# Fitting a minibinder to a CheY-like receiver domain

How can a small protein grip a surface where oily side chains lie among acidic ones? Nonpolar groups gain from being covered, while carboxylates resist losing their water unless they find a polar partner. Our target, a CheY or CheY-like receiver domain from Erythrobacteraceae, poses this problem to an 89-residue minibinder. All structures and binding outcomes here come from a model's predictions, not from measurement.

Target: MTGRFKILIVEDEAFICMDLVDLFEDAGFETLEAFHAEEAFKIMADSRDGIDLLLTDINLGQGPDGWDVARKSRELLGELPIIFVSEDSQCDWEKQYISKSVMFAKPVQGKDLLEAVNAAIK

Starting binder: DAREAVKALVAALMEMLASGEELDAEDAEALLEAIRRFAEANRGKPRYRFWGNPESRRKIRSAIRNLFSGEASPEKPYRFLLALYRQLQ

Folding the sequences together gives this model.
Amino acid sequence: MTGRFKILIVEDEAFICMDLVDLFEDAGFETLEAFHAEEAFKIMADSRDGIDLLLTDINLGQGPDGWDVARKSRELLGELPIIFVSEDSQCDWEKQYISKSVMFAKPVQGKDLLEAVNAAIK
Amino acid sequence: DAREAVKALVAALMEMLASGEELDAEDAEALLEAIRRFAEANRGKPRYRFWGNPESRRKIRSAIRNLFSGEASPEKPYRFLLALYRQLQ
């Protein structure tokens, strides 16, 4: 039995989050979803050995942001691949560098996200 | 206004779930109509562009109808409704 590649998806826009879940599940990935950073923190703490990739928006509304989620993932999960999605005006990449990560500017197409995930799992 | 109408309906649906009630097709259709009116009232705003896109509207209908089918635990619809409520604040 082969284990499925599991993606933690963090997205505060409810319908977009569910659209991403559908996209990746249709492609054969297992998903966990969080609508805000605090949910993501709990999921990471509860599922430490089951998460293979983090996909997070940088802007998550109220509370901690995607940078906070990524840093917590390094504390709890180690060096897993991270994909960030950002709005153009929030491009702080040079000041916030996180290893094994890539960033996409909105709007991003599902096919580009799928390609990035497939590249990360080699 | 349309934003407050969606928020009020979402809050009411969350209270129903917290009291142990299941959400049904009438609840799903009521929420979909509120969302449709909100999307029309906010056409052109970048934050809500997904809501007004015709292709996205089909996906929104499917997502809500599946969540309100009554087969899943109430936790998933509750978490979704809370996220939607927070998004609209």
């Amino acid at each position: 039995m082969t284990g499925r590649f599991k993606i933690l998806i963090v997205e505060d826009e409810a319908f977009i989050c569910m659209d991403l879940v559908d996209l990746f599940e249709d492609a054969g990935f297992e998903t966990l979803e969080a609508f805000h950073a605090e949910e993501a923190f709990k999921i990471m703490a509860d599922s430490r050995d089951g998460i293979d990739l983090l996909l997070t928006d940088i802007n998550l509304g109220q509370g901690p942001d995607g940078w906070d989620v990524a840093r917590k993932s390094r504390e709890l999960l180690g060096e897993l691949p991270i994909i960030f999605v950002s709005e153009d005006s929030q491009c702080d990449w040079e000041k916030q560098y996180i290893s094994k990560s890539v960033m996409f500017a909105k709007p991003v197409q599902g096919k580009d996200l799928l390609e990035a995930v497939n590249a990360a799992i080699k | 206004d349309a934003r407050e109408a969606v928020k009020a309906l979402v809050a009411a649906l969350m209270e129903m779930l917290a009291s142990g009630e299941e959400l049904d097709a009438e609840d799903a259709e009521a929420l979909l109509e509120a969302i449709r009116r909100f999307a029309e009232a906010n056409r052109g705003k970048p934050r809500y562009r997904f809501w007004g896109n015709p292709e996205s509207r089909r996906k929104i209908r499917s997502a809500i109808r599946n969540l309100f089918s009554g087969e899943a635990s109430p936790e998933k619809p509750y978490r979704f409704l809370l996220a939607l409520y927070r998004q609209l604040q």

At the start, binder residues Ile35, Phe50, Trp51, Ile60, Ile64 and Phe80 surround the target's Phe15. Every substitution is in the binder, and each variant is built from, and compared with, the best design so far.

## 1. What happens with methionine in place of Arg79 and lysine in place of Arg86?

Predicted binding is greatly reduced. In helix 4, Arg79 forms salt bridges with target Glu33 and Glu39 and lies against Phe35, while Arg86 touches target His36. The variant has no reliable pose. Methionine cannot pair with acids, a plausible cause, although the lysine may contribute.

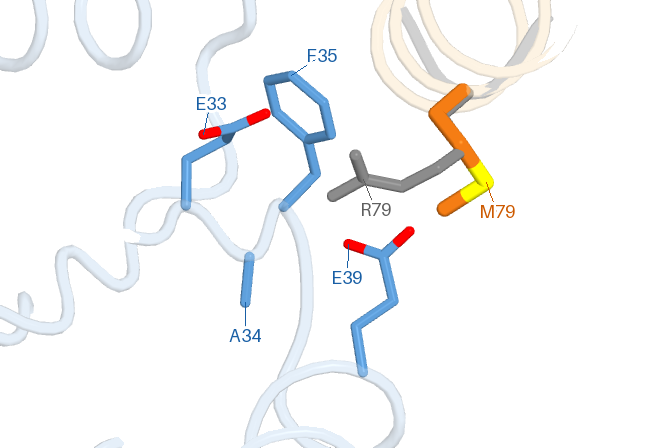
Methionine in place of Arg79, overlaid on the earlier pose near target Glu33, Phe35 and Glu39, with the old side chain gray, the new one orange and target residues blue. Only one of the repeated predictions is pictured each time, with dashes for its possible hydrogen bonds; the discussion ignores those that don't recur across predictions.

## 2. How does the binder fare with leucine in place of Ile64 and arginine in place of Gln89?

It ranks far worse. Ile64, in helix 3, rests against target Phe15, whereas Gln89, at the chain's end, has no lasting contact. The model cannot place the variant confidently. Leucine is similarly oily but branches differently, so shape may matter, though the arginine cannot be excluded.

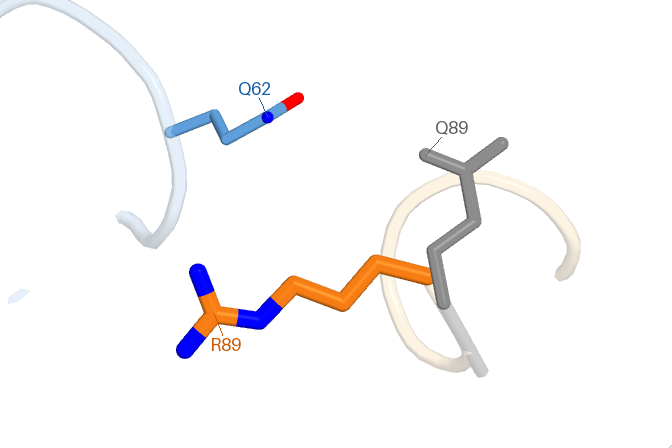
Arginine in place of Gln89, overlaid on the earlier pose, with target Gln62.

## 3. What follows from serine in place of Asp24 and isoleucine in place of Phe80?

The calculation strongly disfavors the pair. Asp24 is a loop residue without steady target contact, but Phe80, in helix 4, covers target Ala14, Phe15 and Met18. No dependable pose emerges. Losing the ring may leave this nonpolar patch poorly covered, but its effect is not isolated.

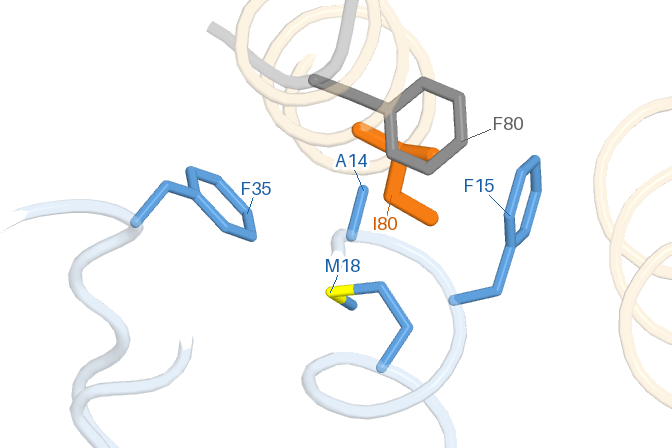
Isoleucine in place of Phe80, with target Ala14, Phe15, Met18 and Phe35.

## 4. What about leucine in place of Ala63 and arginine in place of Asn66?

Predicted binding is improved. Neither original helix 3 residue holds a steady contact. Leu63 now reaches target Phe15 and Met18, and Arg66 forms a salt bridge with target Asp22. Each longer side chain meets chemistry that suits it, so either or both could account for the gain. Both are carried forward.

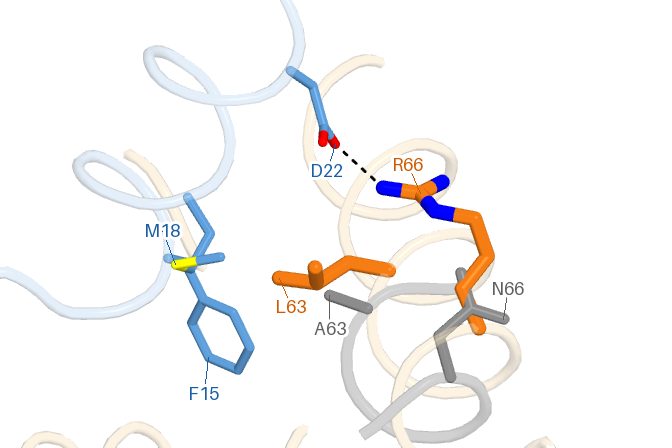
Leucine in place of Ala63 and arginine in place of Asn66, with target Phe15, Met18 and Asp22.

## 5. What comes of threonine in place of Ile64 and lysine in place of Leu84?

The pair is predicted to diminish binding sharply. Ile64 touches target Phe15, and Leu84, in helix 4, touches Ala14 and Phe15. The variant's placement is uncertain. Bringing a hydroxyl and a charge into this oily cluster probably carries a cost, since both prefer water.

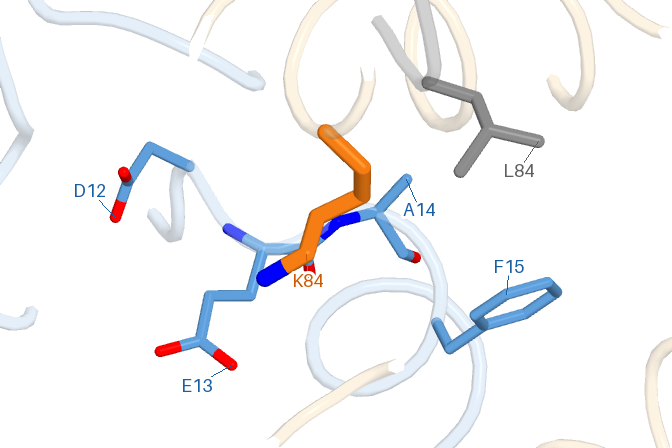
Lysine in place of Leu84, overlaid on the earlier pose near target Glu13, Ala14 and Phe15.

## 6. What is the effect of phenylalanine in place of Leu63 and valine in place of Ala83?

This variant ranks much worse. Phe63 keeps leucine's contact with target Met18 but loses Phe15. Val83, in helix 4, adds target Ala14 to alanine's contact with Phe35. Binder Trp51 and Gln87 gain hydrogen bonds to target Glu13, while binder Arg86 leaves His36. These mixed changes do not readily explain so large a drop.

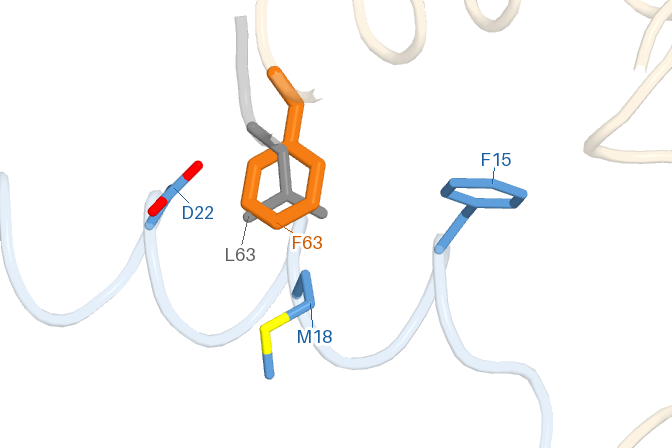
Phenylalanine in place of Leu63, with target Phe15, Met18 and Asp22.

## 7. What happens with isoleucine in place of Leu63 and aspartate in place of Ala83?

Predicted binding is severely reduced. The original residues meet nonpolar partners: Leu63 touches target Phe15 and Met18, and Ala83 touches Phe35. No trustworthy pose remains. Aspartate brings negative charge toward an acidic surface, and isoleucine is less comfortable in a helix than leucine; either could hurt.

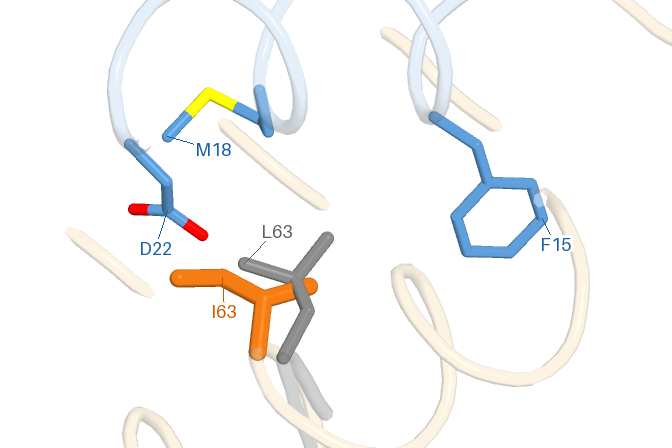
Isoleucine in place of Leu63, overlaid on the earlier pose near target Phe15, Met18 and Asp22.

## 8. How about alanine in place of Phe50 and isoleucine in place of Ala83?

The calculation disfavors them. From its loop, Phe50 spans target Phe15, Ile16 and Asp19; Ala50 meets Glu13 and Phe15 instead. Ile83 touches target Ala14, Cys17 and Met18 as well as Phe35. The binder shifts, and its Leu63 and Ile64 leave target Phe15, suggesting that the new contacts come at the expense of the central packing.

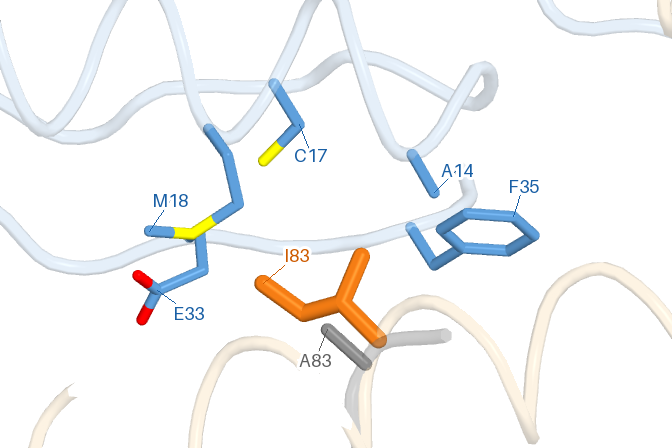
Isoleucine in place of Ala83, with the old binder overlaid on the new pose near target Ala14, Cys17, Met18 and Phe35.

## 9. What follows from glutamine in place of Arg47 and glycine in place of Ile60?

The design ranks worse. Loop residue Arg47 only grazes target Glu13, and glutamine makes no steady contact. In helix 3, Ile60 sits against target Phe15, which glycine scarcely reaches. The pose moves, bringing new salt bridges but parting binder Leu63 and Ile64 from that ring. Glycine may both leave a gap and loosen the helix.

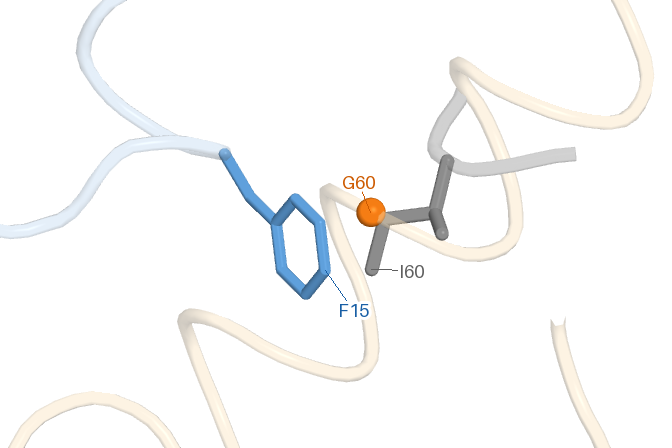
Glycine in place of Ile60, with target Phe15.

## 10. What comes of proline in place of Ala2 and arginine in place of Lys76?

Together they are predicted to boost binding. Position 2, at the start of helix 1, has no steady target contact before or after. In helix 4, Arg76 retains lysine's contact with target Met18 and adds a salt bridge to Glu33. Arginine's longer reach is a plausible explanation, though proline may also contribute. Both substitutions are carried forward.

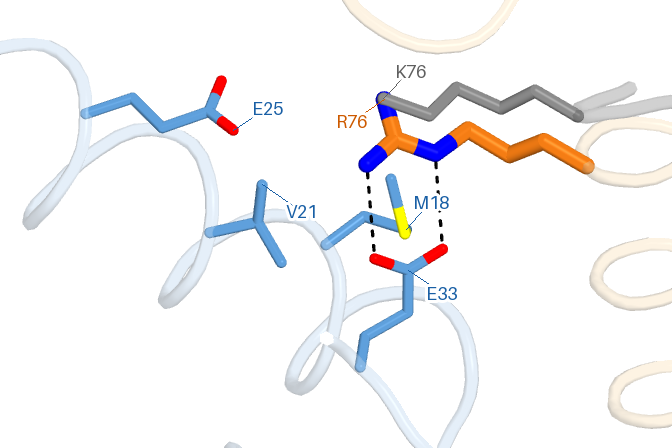
Arginine in place of Lys76, with target Met18, Val21, Glu25 and Glu33.

## 11. How does the binder fare with lysine in place of Ile60 and glutamate in place of Arg86?

Predicted binding is reduced. Lys60 still touches target Phe15, but carries a charge into oily surroundings. Glu86 only brushes target His36, where arginine rested, and adds negative charge facing an acidic target. Either mismatch might outweigh the new salt bridge between binder Arg76 and target Glu25.

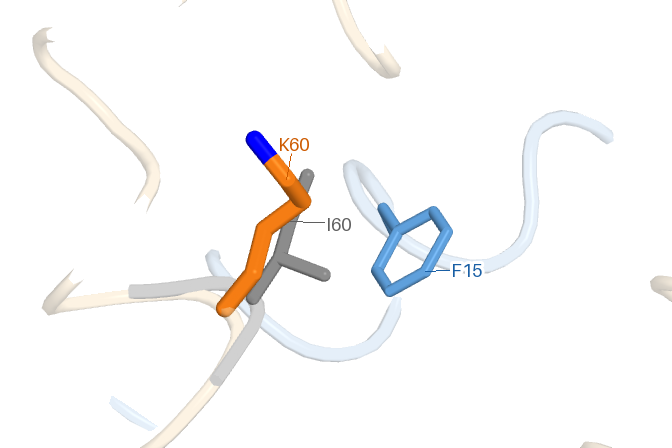
Lysine in place of Ile60, with target Phe15.

## 12. What is the effect of valine in place of Ile60 and isoleucine in place of Phe80?

This combination is disfavored by the calculation. Val60 preserves the contact with target Phe15. Ile80 keeps the target Met18 and Phe35 contacts that Phe80 has in the best design so far, but gives up Ala14 and Phe15. Shrinking both side chains at once probably thins the packing around the target's ring.

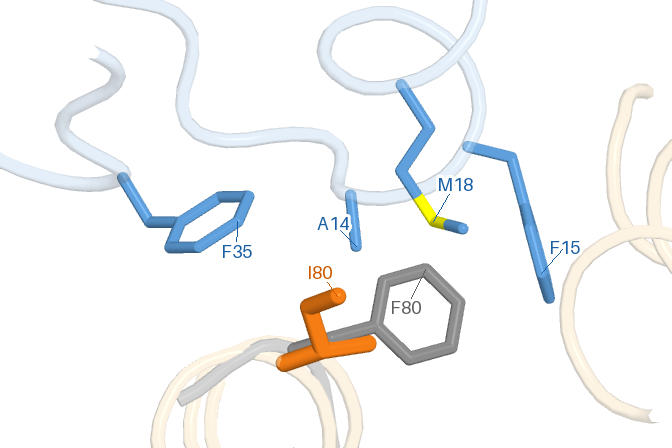
Isoleucine in place of Phe80, with target Ala14, Phe15, Met18 and Phe35.

## 13. What about isoleucine in place of Phe50 and lysine in place of Arg66?

The variant ranks worse. Lys66 maintains the salt bridge with target Asp22, whereas Ile50 holds only Ile16, losing Phe15 and Asp19. Binder Phe80 also leaves target Phe35, and binder Arg86 leaves His36. The broad ring at position 50 may cover this surface better, though the lysine's share is unknown.

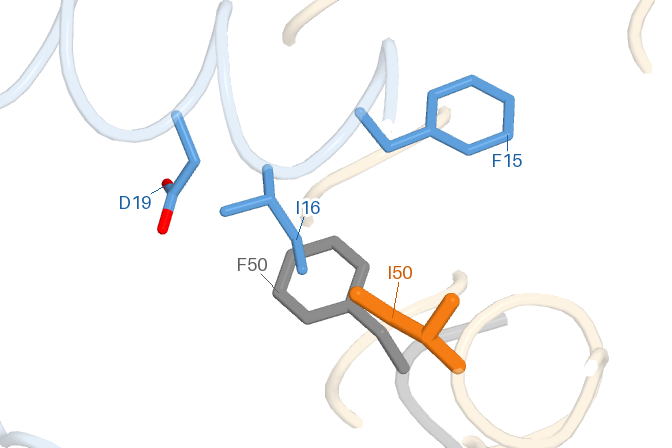
Isoleucine in place of Phe50, with target Phe15, Ile16 and Asp19.

## 14. What happens with lysine in place of Leu67 and asparagine in place of Ala83?

Predicted binding is heavily reduced. Leu67, in helix 3, has no steady contact, while Lys67 pairs with target Asp22. Asn83 keeps target Phe35, adds Met18 and hydrogen-bonds to Glu33. However, the pose shifts, separating binder Leu63 from target Met18 and binder Ile64 from Phe15. The polar gains apparently do not make up for that disruption.

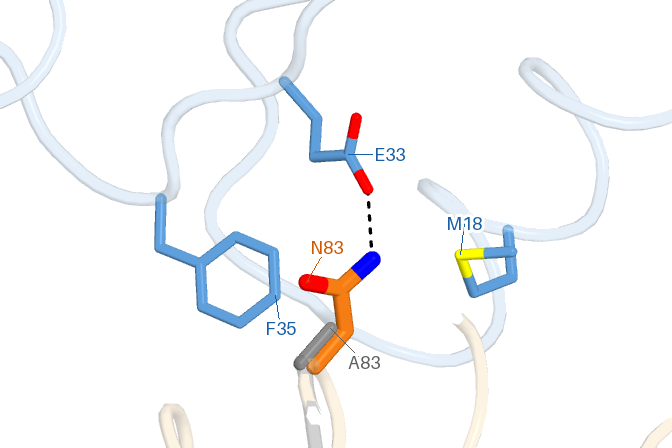
Asparagine in place of Ala83, with the old binder overlaid on the new pose near target Met18, Glu33 and Phe35.

## 15. What follows from threonine in place of Ile64 and tyrosine in place of Ala83?

The calculation disfavors this pair by a wide margin. Ile64 and Ala83 touch target Phe15 and Phe35, respectively, and their replacements yield no convincing pose. Threonine adds polarity to the oily cluster, and tyrosine may be too bulky for alanine's space. Both positions have appeared in earlier setbacks, so neither can be singled out.

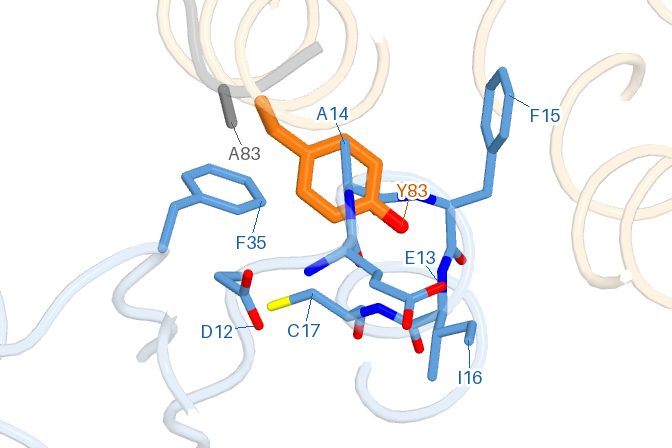
Tyrosine in place of Ala83, overlaid on the earlier pose near target Ala14, Cys17 and Phe35.

## 16. What comes of phenylalanine in place of Ile60 and tyrosine in place of Arg79?

The design ranks far worse. Phe60 keeps target Phe15 and adds Met18. Tyr79 touches target His36 and Glu39, but arginine's salt bridges to Glu33 and Glu39 vanish. The binder repositions, also breaking its Lys59 bridge to target Asp19. As with variant 1, losing the charge at position 79 is a likely contributor.

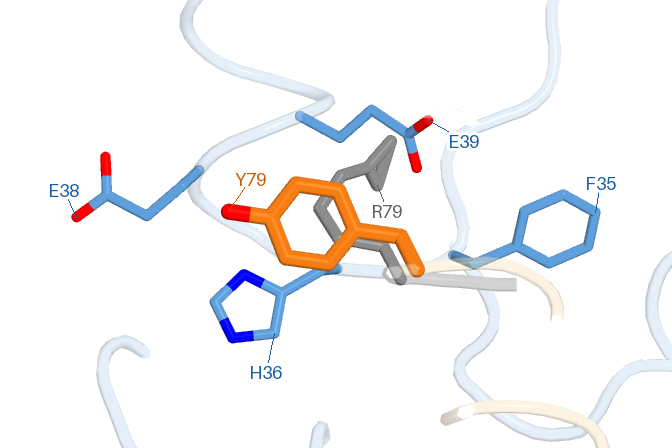
Tyrosine in place of Arg79, with the old binder overlaid on the new pose near target Phe35, His36 and Glu39.

## 17. How about valine in place of Leu67 and tyrosine in place of Phe80?

They are predicted to diminish binding. Neither residue at position 67 makes steady contact. Tyr80 gains a hydrogen bond to target Glu33 and reaches Cys17, but leaves Phe15, as do binder Ile35 and Ile64. Satisfying the hydroxyl may disturb the surrounding packing, although valine could act indirectly.

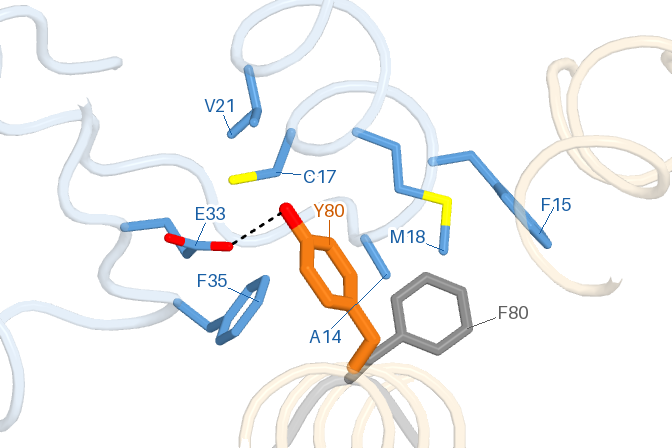
Tyrosine in place of Phe80, with target Ala14, Phe15, Met18, Glu33 and Phe35.

## 18. What is the effect of phenylalanine in place of Leu63 and valine in place of Phe80?

Predicted binding is essentially unchanged, and the variant is not carried forward. Phe63 touches target Phe15 and Met18, as leucine does. Val80 retains only target Phe35, giving up Ala14, Phe15 and Met18, while binder Leu84 picks up Ala14. The ring gained at 63 may offset the one lost at 80, so neither position seems to have a fixed requirement.

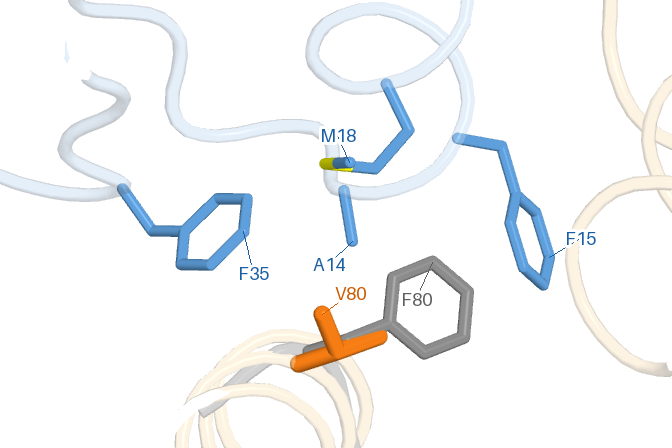
Valine in place of Phe80, with target Ala14, Phe15, Met18 and Phe35.

## What this target wants from a binder

The best design overall is variant 10, carrying Pro2, Leu63, Arg66 and Arg76. It ranks far better than the start, and its interface is predicted with confidence.

Final binder: DPREAVKALVAALMEMLASGEELDAEDAEALLEAIRRFAEANRGKPRYRFWGNPESRRKIRSLIRRLFSGEASPERPYRFLLALYRQLQ

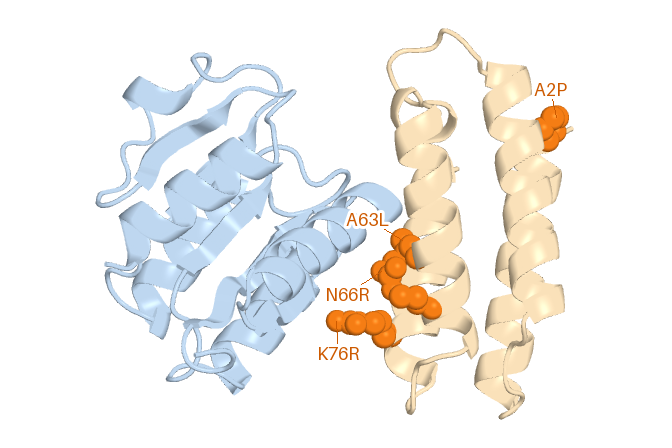
The final complex, with the target pale blue, the binder pale orange and side chains that differ from the start as orange spheres.

The predictions favor a close nonpolar enclosure of target Phe15, built from binder Ile35, Phe50, Trp51, Ile60, Leu63, Ile64, Phe80 and Leu84, with Leu63 and Phe80 also covering Met18. Within it, they prefer an aromatic ring at 50, isoleucine at 60 and 64, and enough combined bulk at 63 and 80. Alanine is preferred at 83, against target Phe35.

Around this patch, they favor positive side chains facing the target's acids: Lys59 with Asp19, Arg66 with Asp22, Arg76 with Glu33, and Arg79 with Glu33 and Glu39. Binder Arg86 and Gln87 complete the edge, at target His36 and at Glu13 and Ala14, respectively.

Because the substitutions come in pairs, these preferences are inferences. The calculations argue against putting polar groups in the oily cluster, enlarging position 83, removing the charge at 79, or gaining hydrogen bonds and salt bridges at the cost of packing around target Phe15.